# Interface variants of a minibinder against a bacterial phosphoesterase

The target was a bacterial phosphoesterase, or possibly one domain of it. The site lay mostly on loops and combined basic, polar and hydrophobic side chains.

Target sequence: MKIGIISDTHGLLRPEAIAALEGCEHIVHAGDIGSAEIVEQLKSIAPLHIVRGNNDMGATWADTLPDHLRFKLNGWQVLLVHDIADVPALLEEPSSDPVRLVVTGHSHKPCIEWRGERLYLNPGSAGRRRFKLPVTLALLDVQPASLESQLVQLLD

The 80-residue binder met this site with two helices and their connecting loop.

Starting binder sequence: QLERYRRQLRAVSRRFERVLAENARWQRHLDAVFGGAKGGEEMSAEELAISRAYYEFLRFKARVWREQQRLKRLVAAAEQ

Computed backbone of the complex, before any changes:
Amino acid sequence: MKIGIISDTHGLLRPEAIAALEGCEHIVHAGDIGSAEIVEQLKSIAPLHIVRGNNDMGATWADTLPDHLRFKLNGWQVLLVHDIADVPALLEEPSSDPVRLVVTGHSHKPCIEWRGERLYLNPGSAGRRRFKLPVTLALLDVQPASLESQLVQLLD
Amino acid sequence: QLERYRRQLRAVSRRFERVLAENARWQRHLDAVFGGAKGGEEMSAEELAISRAYYEFLRFKARVWREQQRLKRLVAAAEQ
Repeated sequence: MKIGIISDTHGLLRPEAIAALEGCEHIVHAGDIGSAEIVEQLKSIAPLHIVRGNNDMGATWADTLPDHLRFKLNGWQVLLVHDIADVPALLEEPSSDPVRLVVTGHSHKPCIEWRGERLYLNPGSAGRRRFKLPVTLALLDVQPASLESQLVQLLD
Repeated sequence: QLERYRRQLRAVSRRFERVLAENARWQRHLDAVFGGAKGGEEMSAEELAISRAYYEFLRFKARVWREQQRLKRLVAAAEQ
């Protein structure tokens, strides 16, 4: 199961990002979307899992978006939230199914890190370059027994 | 009680409007400082300080927004 993980578009959905997301069975956006048009563009590519980010606060089109989500991708329980600082409190919520994948954004810093049996993934920022960070997204290959990830650099 | 919540909501909403204007200035400032930057370059101490200040502002913005949402809920509940 091929999954596209994107975040922090800030109103810019790059053609390179659209090309990298082609063929994904699901798309996950970790917030700071920047416009309702981006939501519709991503939905036209694949089923979309999406949360509001800090820079979406105050935009009326974003009022219906959740602050966090739990869902499954090929049997793997996912927690999606914009700011990793909120993760500890969200993991305390009762659940019969342990979280195996945590997807965050906010920092614009791409990160792929296993902590025990749980993967922590920040795809980086796919939008305008902020600070001196790379412009990236992540692709996942989610199988029932394995979860493989790679970062994709959108700009040289 | 309802009118007190309404006054508080109006006040926090005006504050949030100013915060949104400051956020727009931050976006322009970040573009001016980093707009020509390439990925992977090291940040200077001054650039790191700008980054820290920006994230502190974002925490403040989130607090003001959450208070506005809280007051919207209180007003709605009191109107029922």

All structures and outcomes were computed predictions, and none was measured in a laboratory. Each design was compared with the parent sequence, meaning the best one up to that point. Every swap was in the binder, and the residues named as contact partners belong to the target.

## Helix 1 and the connecting loop

The first design combined Phe16Ile and Glu42Pro. Phe16 had rested against target Gly58, and the backbone of loop residue Glu42 had hydrogen-bonded to Lys132. The pair was predicted to make a looser binder and was dropped. The variant could not be placed reliably on the target. Proline may have distorted the loop, or branched isoleucine may have suited the helix poorly, but the effects were not separable.

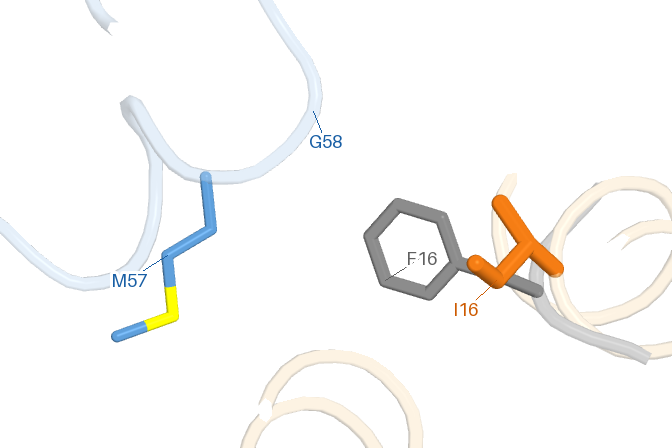
Phe16Ile overlaid on the parent pose near target Met57 and Gly58, with the old side chain gray, the new one orange and target residues blue. Only one of the repeated predictions is pictured each time, with dashes for its possible hydrogen bonds; some don't hold up in repeat predictions, and the text doesn't count them.

Lys38Ala shortened a loop residue that only grazed target Arg129 and Lys132. Predicted engagement persisted essentially unchanged, and the parent sequence was retained. Alanine grazed the same residues, while binder Arg66 gained a salt bridge to Asp86. The lysine side chain apparently contributed little.

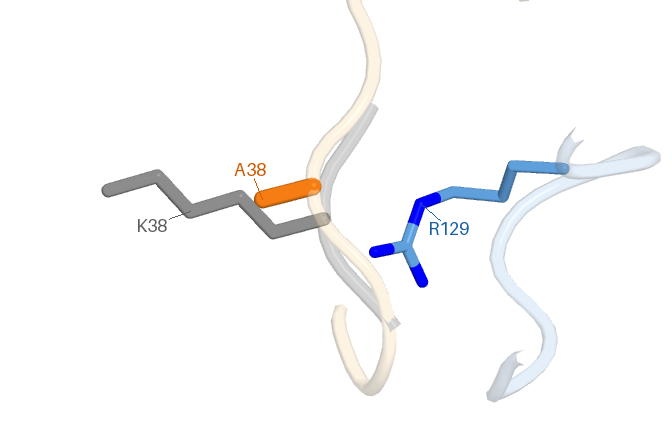
Lys38Ala beside target Arg129.

Asp31Trp replaced a helix 1 carboxylate that formed a salt bridge with target Arg130. The swap appeared to impair predicted binding severely and was discarded. No dependable binding arrangement emerged. Loss of the charge pair, the bulk of the indole, or both could have been responsible.

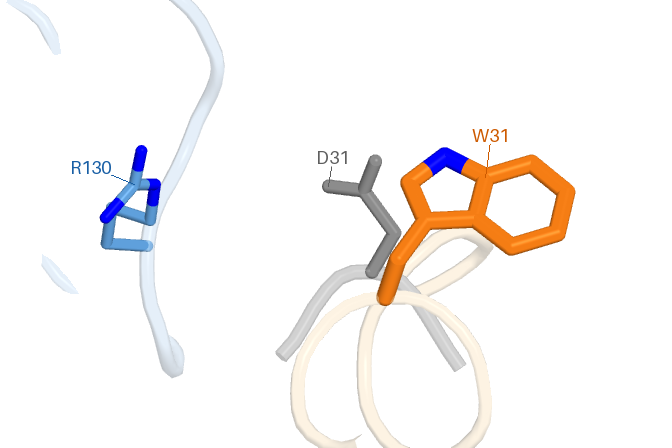
Asp31Trp beside target Arg130.

Gln27Glu, one helical turn earlier, altered a residue that hydrogen-bonded to the same arginine. It was favorable for predicted binding and entered the parent sequence. The hydrogen bond became a salt bridge, and binder Tyr55 gained packing and a hydrogen bond with His108. Glutamate probably helped by supplying a complementary charge with almost no change in shape.

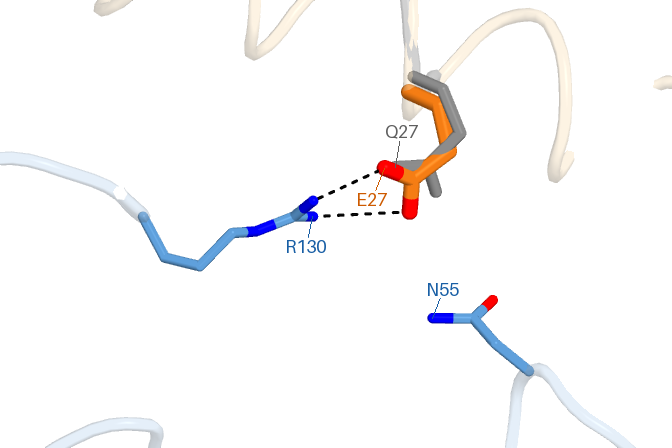
Gln27Glu with target Asn55 and Arg130.

Leu20Pro changed a helix 1 residue that lightly brushed target Met57. The result was expected to be a much looser binder and was set aside. Proline made no persistent contact, and binder Tyr55 lost its interactions with His108, although contacts appeared elsewhere, including a salt bridge from binder Glu41 to Lys132. Proline lacks the amide hydrogen needed for helical hydrogen bonding, so it probably disturbed the helix itself.

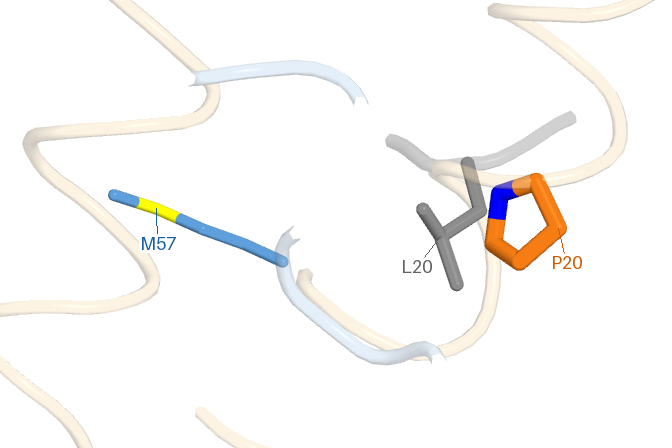
Leu20Pro near target Met57.

## The contact face of helix 2

Tyr54Phe and Lys61Tyr were introduced together. Binder Tyr54 had lain against target Phe131, and Lys61 had hydrogen-bonded to the backbone of target Asn54. Modelled engagement waned sharply, and neither swap was kept. The position of the binder was too uncertain to assign contacts. A rigid ring may have been a poor substitute for the flexible lysine, but a cost from removing the hydroxyl at position 54 could not be excluded.

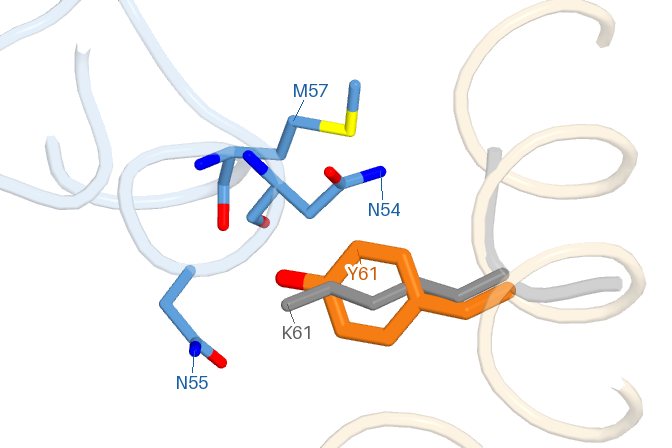
Lys61Tyr overlaid on the parent pose, with target Asn54, Asn55 and Met57.

The next design paired Tyr55Phe with Ala62Gln. Binder Tyr55 had contacted target His106, Ser107, His108 and Phe131, with hydrogen bonds to His108 and the Ser107 backbone, while Ala62 had touched Met57. The pair appeared to improve predicted binding, and both swaps were carried forward. Phe55 kept only the packing against His106 and Phe131, and Gln62 stayed against Met57. Elsewhere in the binder, Glu27 gained a hydrogen bond to His10, Leu30 and Asp31 engaged Arg130, and Leu58 lost contact with His106. The tyrosine hydroxyl thus seemed dispensable, although neither swap could be credited alone.

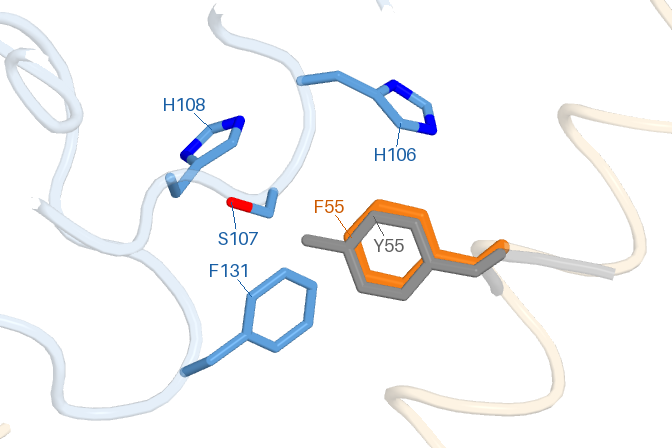
Tyr55Phe among target His106, Ser107, His108 and Phe131.

Phe55Ser then replaced the ring lying against target His106 and Phe131 with a small polar group. This was strongly unfavorable for computed binding, so phenylalanine stayed. Serine found no stable partner, binder Glu27 lost its bond to His10, and binder Phe34 lost its packing against Arg130 and Lys132. Since tyrosine and phenylalanine both reached the target's rings, aromatic bulk was probably what this position supplied.

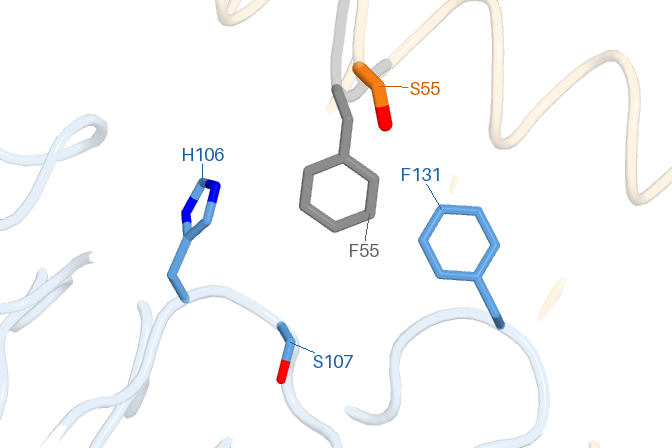
Phe55Ser with target His106, Ser107 and Phe131.

Lys61Arg exchanged one basic residue for another. In this parent, the lysine hydrogen-bonded to the backbones of target Asn54 and Met57 and also lay against Met57. The swap was predicted to loosen binding greatly and was rejected. Arginine kept both backbone bonds and added one to Asn55, but its packing shifted from Met57 to Asn55. Binder Leu58 lost contact with Asn54, as did Trp65 with Arg52. The broader guanidinium group may have displaced neighboring packing, at a cost that extra hydrogen bonding did not repay.

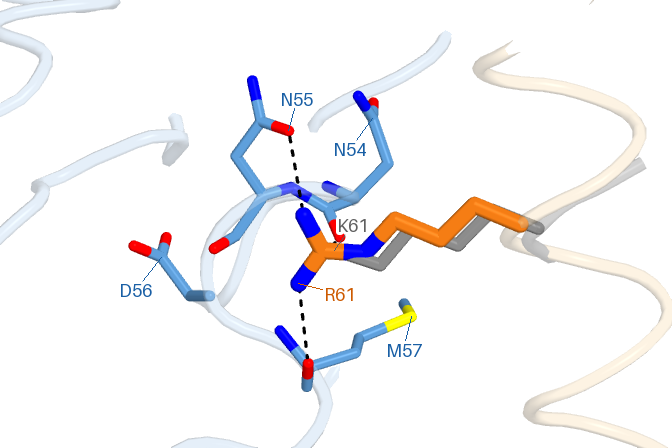
Lys61Arg beside target Asn54, Asn55, Asp56 and Met57.

## The loop and the edge of helix 1

Ala37Met enlarged a loop residue that touched target Lys132 and hydrogen-bonded through its backbone to Arg129. Predicted engagement remained about the same, and alanine was retained. Methionine reproduced both contacts, while binder Phe34 lost its packing against Lys132. A bond made by the backbone plausibly left this position tolerant of a longer side chain.

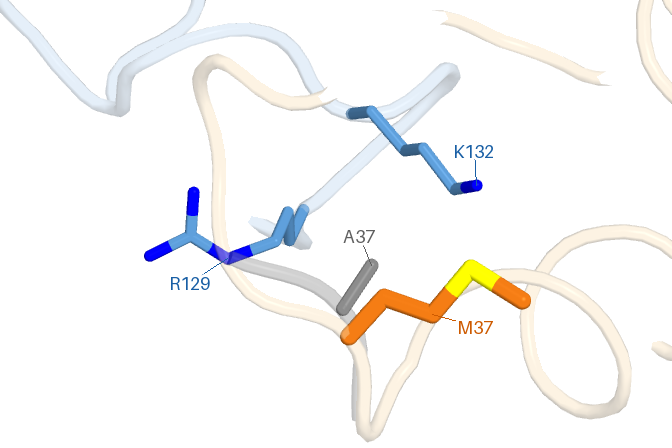
Ala37Met with target Arg129 and Lys132.

Leu20Val and Gly39Ala altered two peripheral residues. Leu20 had brushed target Met57, and Gly39 had skimmed Arg129, Lys132, Leu133 and Pro134. Together they appeared to improve modelled binding, and the design became the parent sequence. Ala39 settled against Pro134, while Val20 only grazed Met57 and Gly58. Binder Glu41 gained packing and a salt bridge with Lys132, and Glu27 gained contact with Asn55. The added methyl group may have filled a small gap and steadied the loop, but its contribution was not isolated from that of valine.

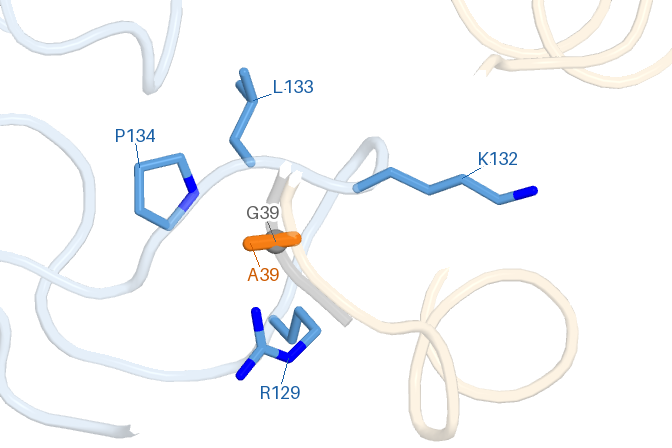
Gly39Ala near target Arg129, Lys132, Leu133 and Pro134.

## Packing around target Met57 and Phe131

Trp65Asp replaced a helix 2 indole that rested on target Arg52 and Met57. It was highly unfavorable for predicted binding and was not kept. Aspartate formed a salt bridge with Arg52 and still touched Met57, but several distant contacts disappeared, including the backbone bond from binder Glu42 to Lys132. The charge pair apparently could not replace the broad packing surface of tryptophan.

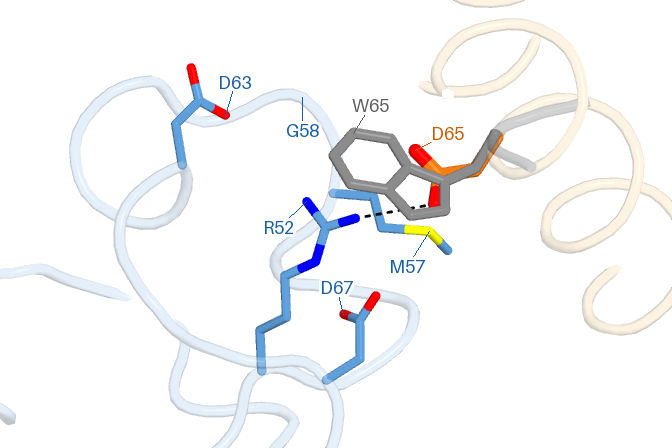
Trp65Asp with target Arg52, Met57, Gly58, Asp63 and Asp67.

Phe16Gln was combined with Gln62His. Both original residues had contacted target Met57, and Phe16 had also covered Gly58. The design was predicted to be a far looser binder and was discarded. Neither new residue held a lasting contact, and binder Tyr54 lost a hydrogen bond to target Asn55. Reduced packing around Met57 was a likely cause, though the share of each swap was unknown.

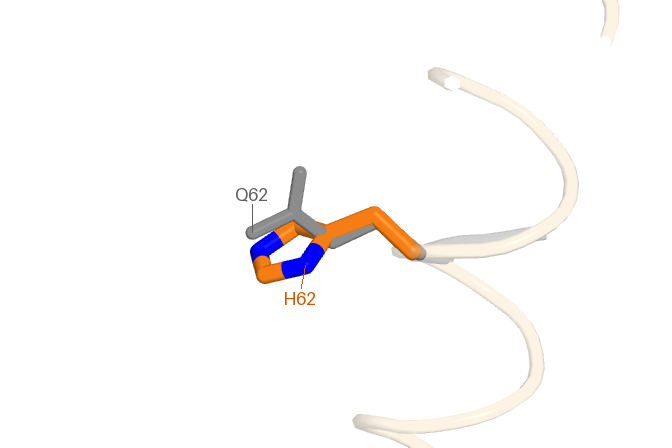
Gln62His, with the parent binder overlaid on the variant pose.

Phe16Leu and Val33Thr changed the ring against target Met57 and Gly58 and a helix 1 valine with no regular partner. Computed engagement was largely unaltered, and the parent sequence stood. Leu16 touched only Gly58, Thr33 remained without a partner, and binder Phe34 lost contact with Arg130 and Lys132. In this pairing, a helix-compatible hydrophobic residue seemed sufficient at position 16.

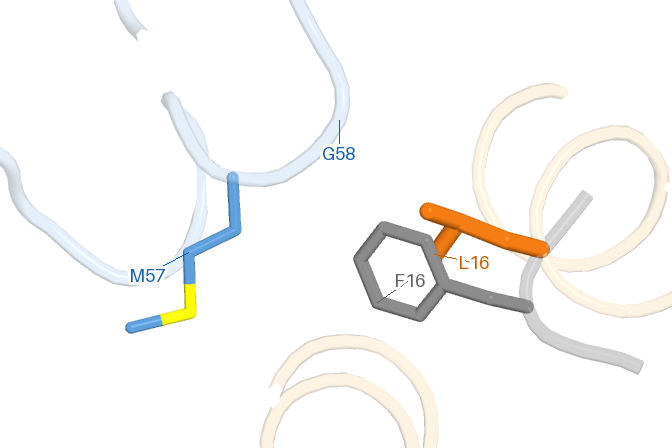
Phe16Leu beside target Met57 and Gly58.

Glu42Ser and Trp65Leu affected, respectively, a residue bonded through its backbone to target Lys132 and the indole against Arg52 and Met57. The pair appeared to impair predicted binding greatly and was dropped. Ser42 scarcely reached Lys132, Leu65 retained only Met57, and binder Asp31 lost its salt bridge to Arg130. As with Trp65Asp, the result suggested a need for a large ring at position 65, although the loop swap may also have contributed.

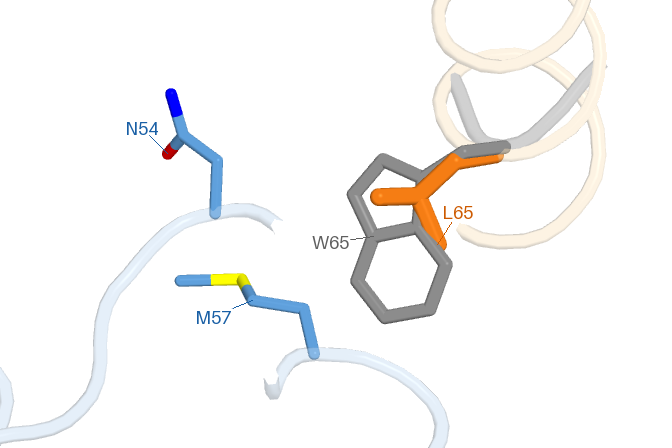
Trp65Leu near target Asn54 and Met57, with the parent binder overlaid on the variant pose.

Leu30Trp and Tyr54Val changed one residue on each helix. Leu30 had lain against target Arg130 and Phe131, while Tyr54 had touched Phe131 and hydrogen-bonded to Asn55. The combination was strongly unfavorable for predicted binding and was not adopted. Trp30 kept both partners, whereas Val54 no longer held contact with the target. Valine was probably too short, though crowding by tryptophan remained possible.

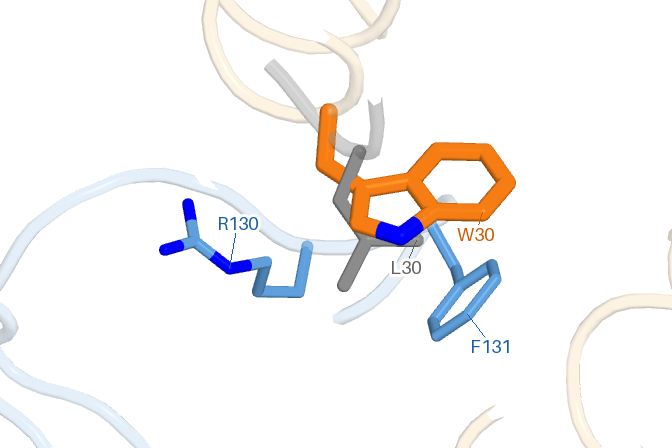
Leu30Trp with target Arg130 and Phe131.

## The complete interface

The best design overall carried Leu20Val, Gln27Glu, Gly39Ala, Tyr55Phe and Ala62Gln. It was predicted to bind far better than the starting sequence, and its interface was modelled with confidence.

Final binder sequence: QLERYRRQLRAVSRRFERVVAENARWERHLDAVFGGAKAGEEMSAEELAISRAYFEFLRFKQRVWREQQRLKRLVAAAEQ

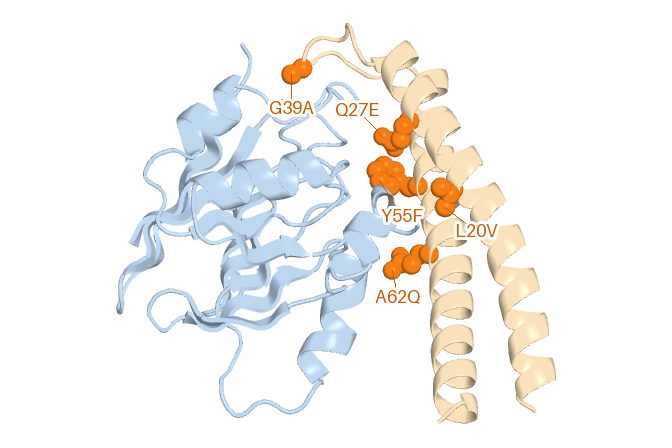
The final complex, with the target pale blue, the binder pale orange and side chains differing from the start shown as orange spheres.

The predictions favored acidic binder residues facing the target's basic loop, with Glu27 and Asp31 at Arg130, and Glu41 and Glu47 at Lys132. Target Phe131 was enclosed by binder Leu30, Phe34, Met43, Ser51, Tyr54 and Phe55, and position 55 appeared to need a ring but no hydroxyl. Around target Met57, the preferred binder residues were tryptophan at 65, lysine at 61 and phenylalanine or leucine at 16. Binder Val20, Ala39 and Gln62 were supported only as members of paired swaps, while loop positions 37 and 38 tolerated the changes tried.

The predictions disfavored proline within helix 1, tryptophan in place of Asp31, and smaller side chains in place of the rings at 55 and 65. They also argued against trading packing for polar contacts, since both aspartate at 65 and arginine at 61 gained such a contact while predicted binding fell sharply.